# Fitting a minibinder to a MarR family regulator

Let's begin with the surface the binder covers. Our target is a MarR family transcriptional regulator from Paenibacillus, and the site is built mostly from helices, with a few loop residues. Aromatic and aliphatic side chains supply broad hydrophobic patches, while threonines and charged residues offer polar partners. Across this surface lies a 65-residue binder with two helices. All the structures and binding effects we discuss are computed predictions, and none is a measurement.

Here is the target: MTEPNFDKCLYFTVSKLNRTITRIAEEEFSRIGLSPTYAFLLMLVNSTPGITPTELSEKLFVTPSTITRFLDKLEGKGLVRRKGEGKRICVHPTEASAAMQAKLDDAWDALCPRYFELFGEEMCRELSNVAKAAAEKAK

And here is the starting binder: PPSPFEGEGLPFFALLVLAMYLNYPERLQRIREDGDSASDDEIEELEDAAIFAGEFLENFFKANS

The predicted pose of the binder on its target:
């Protein structure tokens, strides 16, 4: 066996894959002027006007306190508005967020074909499943 | 194209979030150590992305275990 090839070492192979995945996503979302984190939150709000923070927490798998923090920032940017509706706080898009919807959809729509072209649809699913399984074993 | 939040799109979304989890804390560390002139807004966005990725992965695995 020759000297370890860094392209074959798990650490470097995972790091290279990770850099490629991240670069592609950043290229597609750079045109929006909004980080992917806030872009995905805004996509949910635009698709489901009146969604509650609890529903956002469930769909994004993040804590309610994190959702509140993100909504505070988006509301400060004029991209969402929270309104009391009975016993609930409901989150609504604004004209500014609605105007961004085409760009948000275009970025997501462009991302998947680039990953499919690079890895193939089956490989993308297998990579996600392997990462999930490995995380469970590494506890 | 499928939704990122359910169904066939979710594995791709999870893959992206995993990539963010591995990259963004290291980027923050380098900015802090190097005394980079990154704006407060840029730092906050990276911090939020790192928090999001960590919580998503922890809770996503709980929901799917």

The binder's opening loop lies against target F40, W108 and D109. Its first helix meets target I21, A25, F40 and F116, and its second runs along target L60 to T63 and reaches R69, F70 and K73. Each mutant is made from the running best, initially this design, and compared with it.

## 1. I51Q/E55R

We start in the second helix with I51Q/E55R, which is predicted to destabilize the complex greatly. Binder I51 only grazes target T66, but binder E55 hydrogen-bonds to target T63 and T66. The mutant cannot be placed reliably, so its contacts are unknown. Arginine may be a poor substitute for a hydrogen-bond acceptor here, though we cannot separate the two edits.

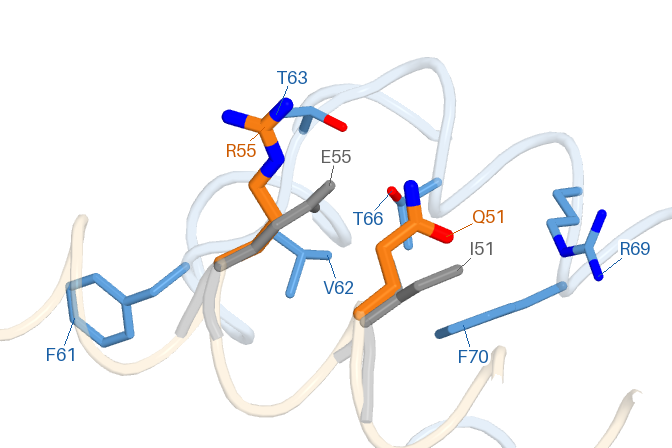
I51Q/E55R is laid onto the earlier design's pose, with old side chains gray, new ones orange, and target residues including T63, T66 and R69 blue. Here and below, any dashes link polar atoms that lie close in one sampled model; the text counts only contacts that most of the models share.

## 2. E55Q

With E55Q alone, predicted binding is about the same. Glutamine keeps the hydrogen bonds to target T66 and to the side chain and backbone of target T63. That suggests this spot needs suitable polar atoms more than a negative charge. We stay with the starting design.

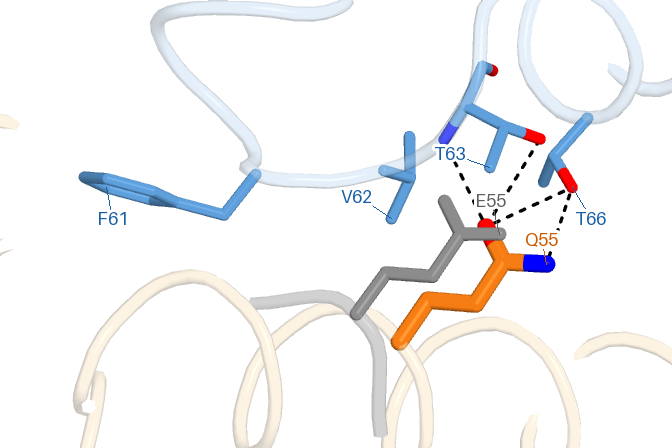
E55Q is shown beside target V62, T63 and T66.

## 3. P1S

At the tip of the opening loop, P1S is predicted to stabilize the complex. Proline simply rests against target D109, whereas serine keeps that contact and adds a hydrogen bond. A small donor beside a carboxylate is a plausible source of the gain. This mutant becomes the running best.

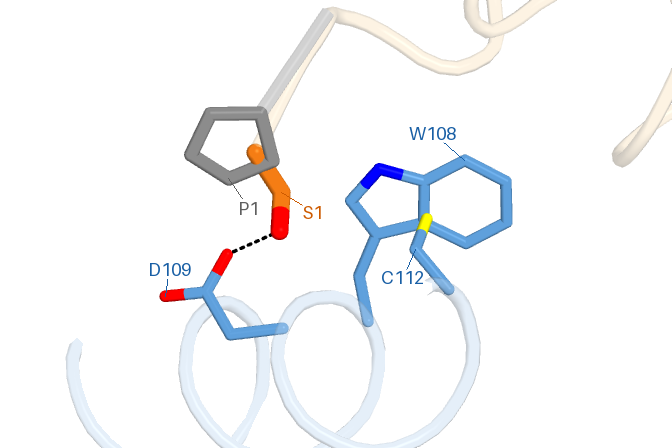
P1S appears with target W108, D109 and C112.

## 4. F13I

In the first helix, F13I makes predicted binding weaker. Isoleucine still touches target F40 and also reaches W108, but binder S1 loses its hold on target D109, and binder P2 loses its backbone hydrogen bond to target W108. Perhaps a side chain that branches so near the backbone fits awkwardly and displaces the loop. We leave the edit behind.

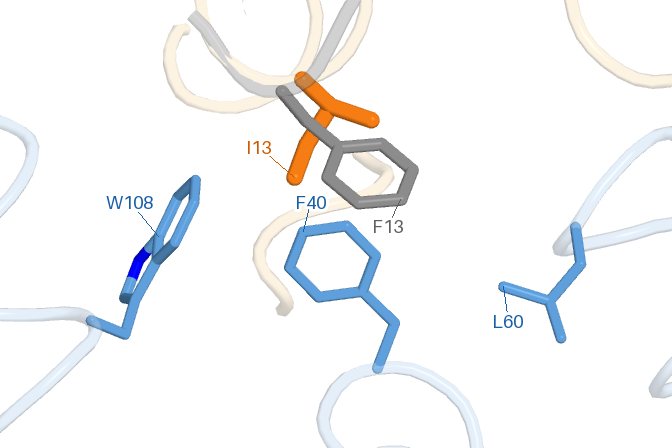
F13I is drawn among target F40, L60 and W108.

## 5. F13M

At the same position we have F13M, and predicted binding is stronger. Like phenylalanine, methionine sits against target F40. Elsewhere, binder F12 gains contact with target C112, binder F61 meets target A131, and binder N64 makes a backbone hydrogen bond to target K132. A flexible, unbranched hydrophobic chain may let the interface settle better than a rigid ring or isoleucine does. The running best now carries P1S/F13M.

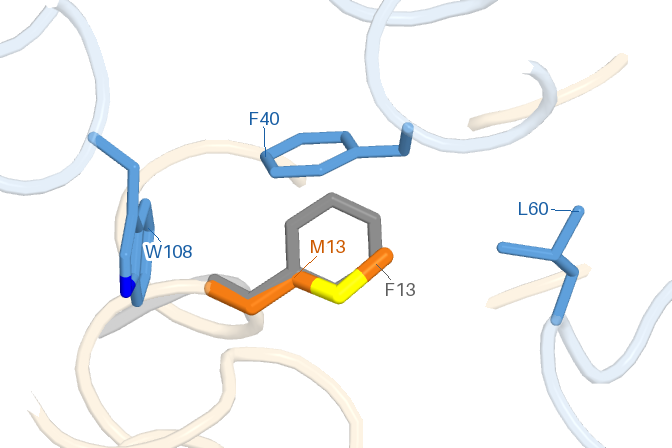
F13M is shown with target F40, L60 and W108.

## 6. S1P/M13G

The pair S1P/M13G is predicted to destabilize the complex severely, and no dependable binding arrangement emerges. Proline removes the serine that bonds to target D109, while glycine removes the side chain that covers target F40 and also tends to loosen helices. Both changes could contribute, and this mutant does not tell us their shares.

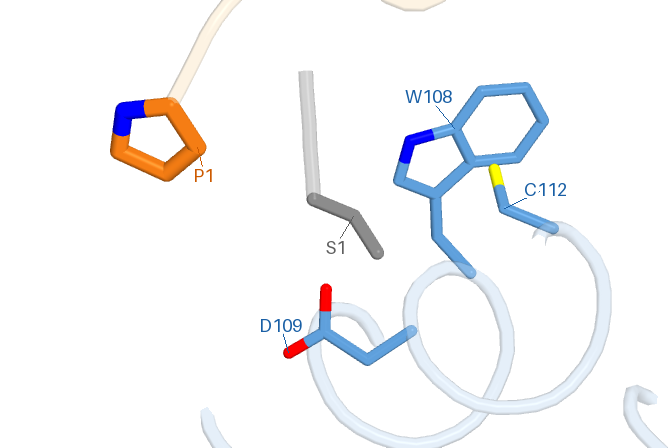
S1P is overlaid on the earlier design's pose near target W108, D109 and C112.

## 7. E55Q

On the P1S/F13M background, E55Q leaves predicted binding essentially unchanged. The amide lies against target V62, T63 and T66 and makes the same hydrogen bonds as the carboxylate, so the similar shapes seem interchangeable here. The running best keeps E55.

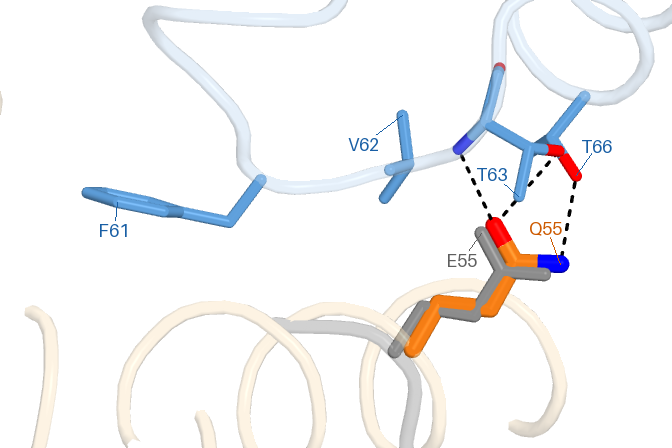
E55Q is pictured against target V62, T63 and T66.

## 8. L22Q

Back in the first helix, L22Q is predicted to destabilize the complex. Leucine only brushes target N18, and glutamine only brushes target V14 and N18, so the local contacts explain little. Farther away, binder D48 stops packing against target K73, and binder F61 against target A131, which may reflect a shift in how the helices sit. Leucine stays.

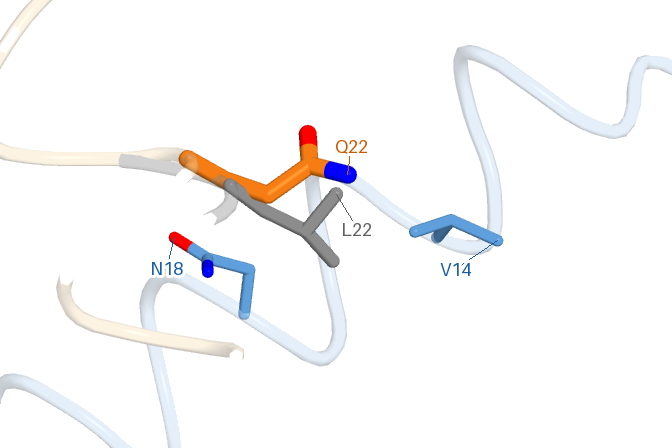
L22Q is shown next to target V14 and N18.

## 9. L15T

With L15T, also in the first helix, predicted binding is weaker. Leucine nestles among target I21, F119 and L127, whereas threonine makes no lasting contact with the target. It is probably too short and too polar for this hydrophobic patch, and the edit is dropped.

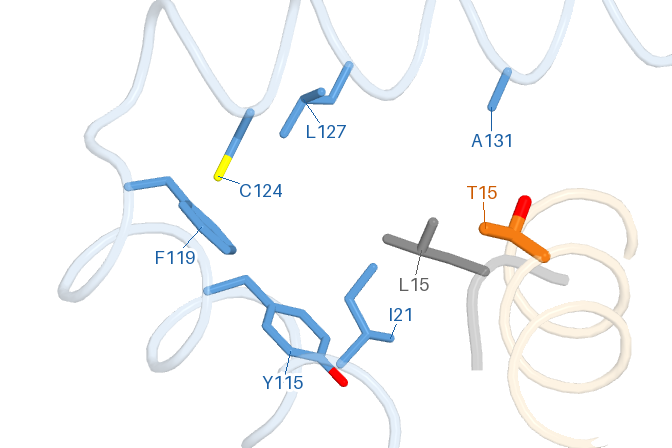
L15T is drawn with target residues including I21, F119 and L127.

## 10. L15Q

L15Q puts a longer polar side chain there and is predicted to destabilize the complex. Glutamine also fails to hold target I21, F119 and L127, and binder F12 loses contact with target F116 and C124. Taken with threonine, this suggests that reach alone is insufficient and the patch prefers a nonpolar partner. We keep binder L15.

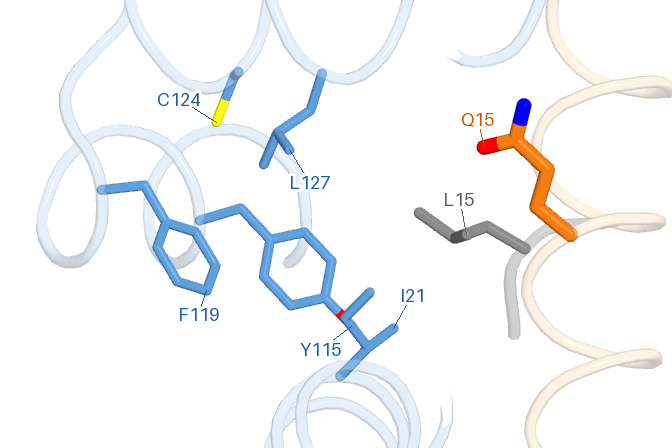
L15Q appears near target I21, F119, C124 and L127.

## 11. V17Q/N23D

Two first-helix edits, V17Q/N23D, are together predicted to stabilize the complex. Binder V17 has no consistent target contact, and glutamine just skims target F40. Binder N23 lightly touches target N18 and T22, whereas aspartate settles against target N18, R19 and T22 and hydrogen-bonds to that threonine. Nearby, binder A19, M20 and Y24 gain contacts with target N18, P36 and T22, respectively.

A negative charge near target R19 could help, but neither edit appears alone, so the credit belongs to the pair. Both join P1S/F13M in the running best.

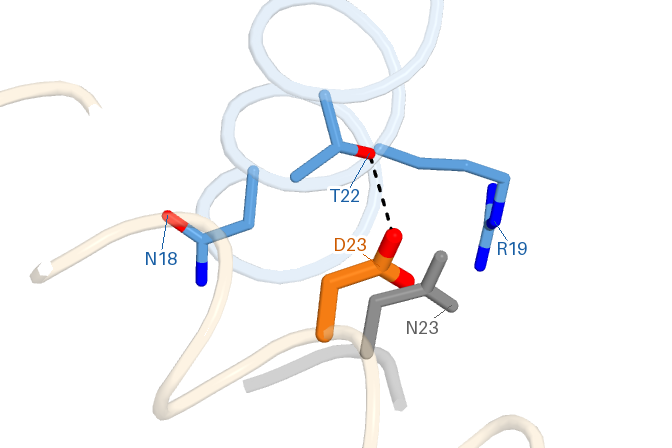
N23D is shown with target N18, R19 and T22.

## 12. A19P

Next comes A19P, for which predicted binding is much weaker. Alanine fits against target N18 and I21, while proline meets target I21 and T22. Around it, binder L16, L22 and D23 lose their contacts with target A25, N18 and R19, respectively. Proline lacks the backbone hydrogen that a helix uses for bonding, so it probably distorts the first helix. Alanine remains.

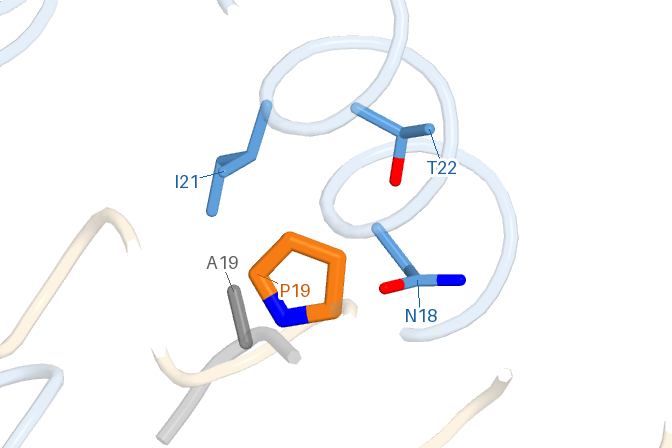
A19P is pictured beside target N18, I21 and T22.

## 13. F52L

In the second helix, F52L is predicted to destabilize the complex. The phenylalanine ring spans target T37, L60, V62 and F70, and leucine reaches all of these except L60. Binder E44 also loses its salt bridge to target R69, and binder D48 its packing there. Leucine is hydrophobic but apparently too small to fill this space, so we retain the ring.

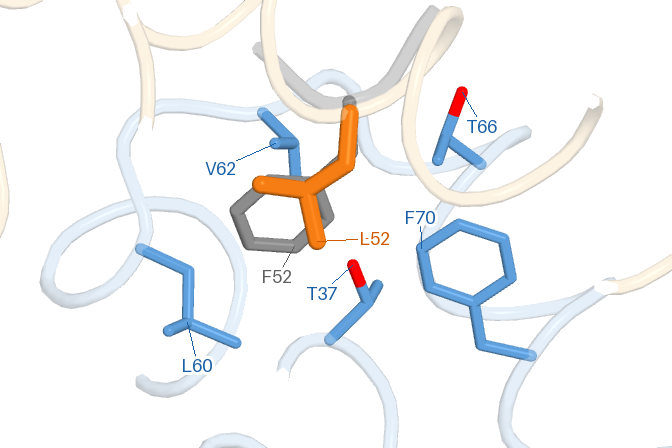
F52L is drawn among target T37, L60, V62 and F70.

## 14. M20Y/E26Y

M20Y/E26Y brings two tyrosines into the first helix, and predicted binding is far weaker. Binder residue 20 trades target P36 for T22, while binder D23 and Y24 lose their packing against that threonine. Binder E26 hydrogen-bonds to target Y11 and S15, but its replacement finds no stable partner. Crowding and lost polar bonds are both plausible causes, and we cannot rank them. Neither edit is kept.

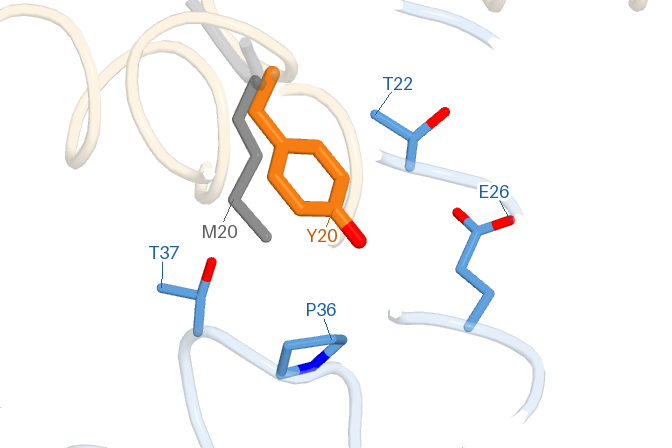
M20Y is shown with target T22, E26, P36 and T37.

## 15. A49G/E55Q

For A49G/E55Q, in the second helix, the predicted stability of the complex hardly changes. Binder residue 49 only grazes target T37, as either alanine or glycine, and binder Q55 preserves the hydrogen bonds to target T63 and T66. Elsewhere, binder L16 gains target W108 and Y115 as binder L15 loses target I21 and L127, changes that may offset each other. The running best stands.

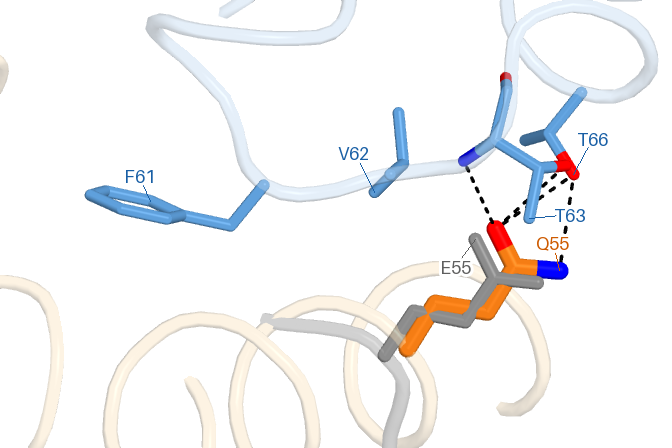
E55Q appears alongside target V62, T63 and T66.

## 16. P2M

In the opening loop, P2M has no clear effect on predicted binding. Proline and methionine both make a backbone hydrogen bond to target W108. Because that interaction runs through the main chain, the larger side chain may have little to add. We keep proline.

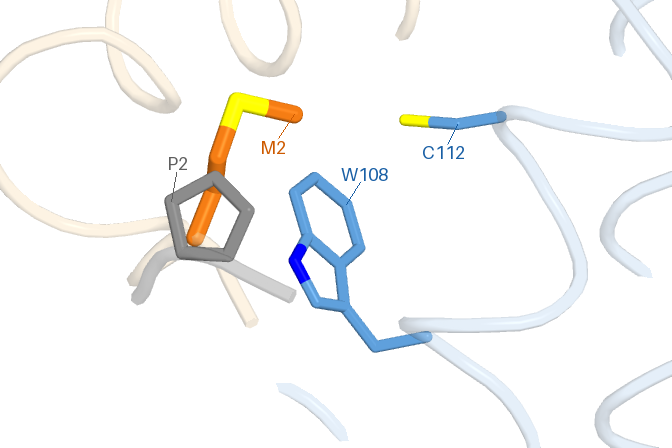
P2M is shown near target W108 and C112.

## 17. I51E/E55Q

With I51E/E55Q, predicted binding stays roughly level. Where binder I51 only skims target T66, glutamate forms a salt bridge with target R69, and binder Q55 maintains the familiar hydrogen bonds. However, binder E44 loses its own bridge to that arginine. The target may simply be exchanging one acidic partner for another, and the pair is not carried forward.

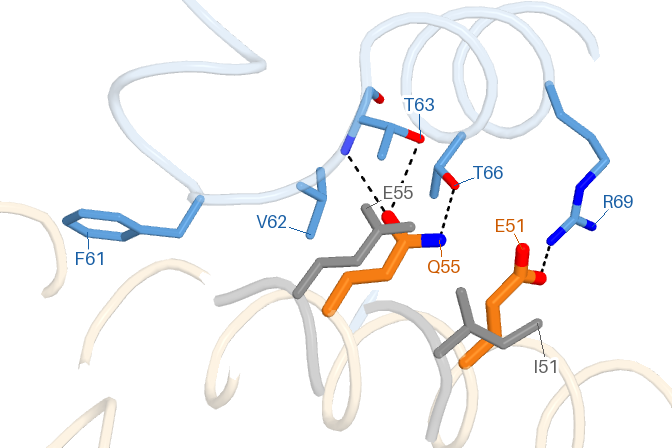
I51E/E55Q is drawn with target V62, T63, T66 and R69.

## 18. E55Q

E55Q by itself, on the current running best, is predicted neither to stabilize nor to destabilize the complex appreciably. Like glutamate, glutamine rests against target V62 and T63 and hydrogen-bonds to target T63 and T66. Again the charge seems dispensable, and the running best is unchanged.

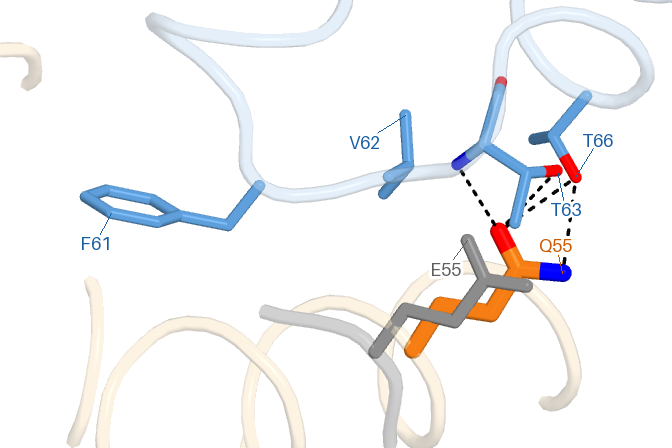
E55Q is pictured with target F61, V62, T63 and T66.

## What this target wants

The overall best design carries P1S/F13M/V17Q/N23D, and its predicted binding is much stronger than that of the starting design, with a confidently modelled interface.

Here is its sequence: SPSPFEGEGLPFMALLQLAMYLDYPERLQRIREDGDSASDDEIEELEDAAIFAGEFLENFFKANS

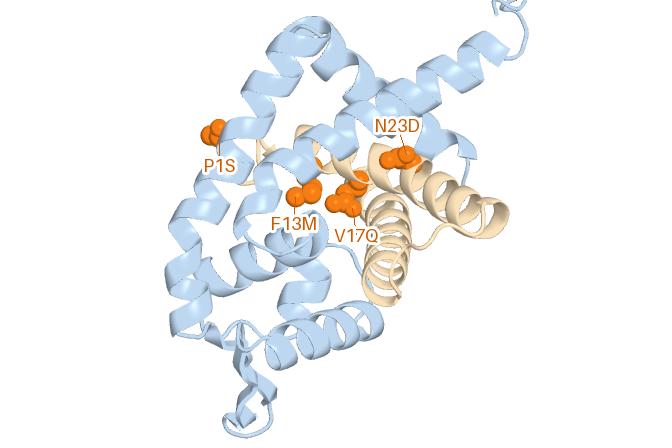
The whole final complex is shown with the target pale blue, the binder pale orange, and side chains that differ from the start as orange spheres.

So what do we take away? The predictions favor hydrophobic side chains matched in shape to each patch. On the binder, that means a flexible methionine at 13 against target F40, leucine at 15 against target I21 and L127, and a full aromatic ring at 52 reaching target L60 and F70. Binder F5, F12, L16, F56 and F61 add further packing, although no mutant tests them.

Among the polar contacts, the predictions favor serine at binder position 1 for target D109, and glutamine at 17 together with aspartate at 23, the latter facing target R19 and T22. At binder position 55, glutamate and glutamine serve target T63 and T66 about equally. Binder E44 and D48 already engage target R69, and another acid nearby, introduced with E55Q, brings no predicted gain.

The predictions argue against polar replacements for binder L15, glutamine at 22, isoleucine at 13, leucine at 52 and especially proline at 19. They also strongly disfavor I51Q/E55R, S1P/M13G and M20Y/E26Y, each judged as a pair. Overall, they favor a binder that keeps its helices intact, fills the hydrophobic patches and adds hydrogen bonds without displacing existing ones.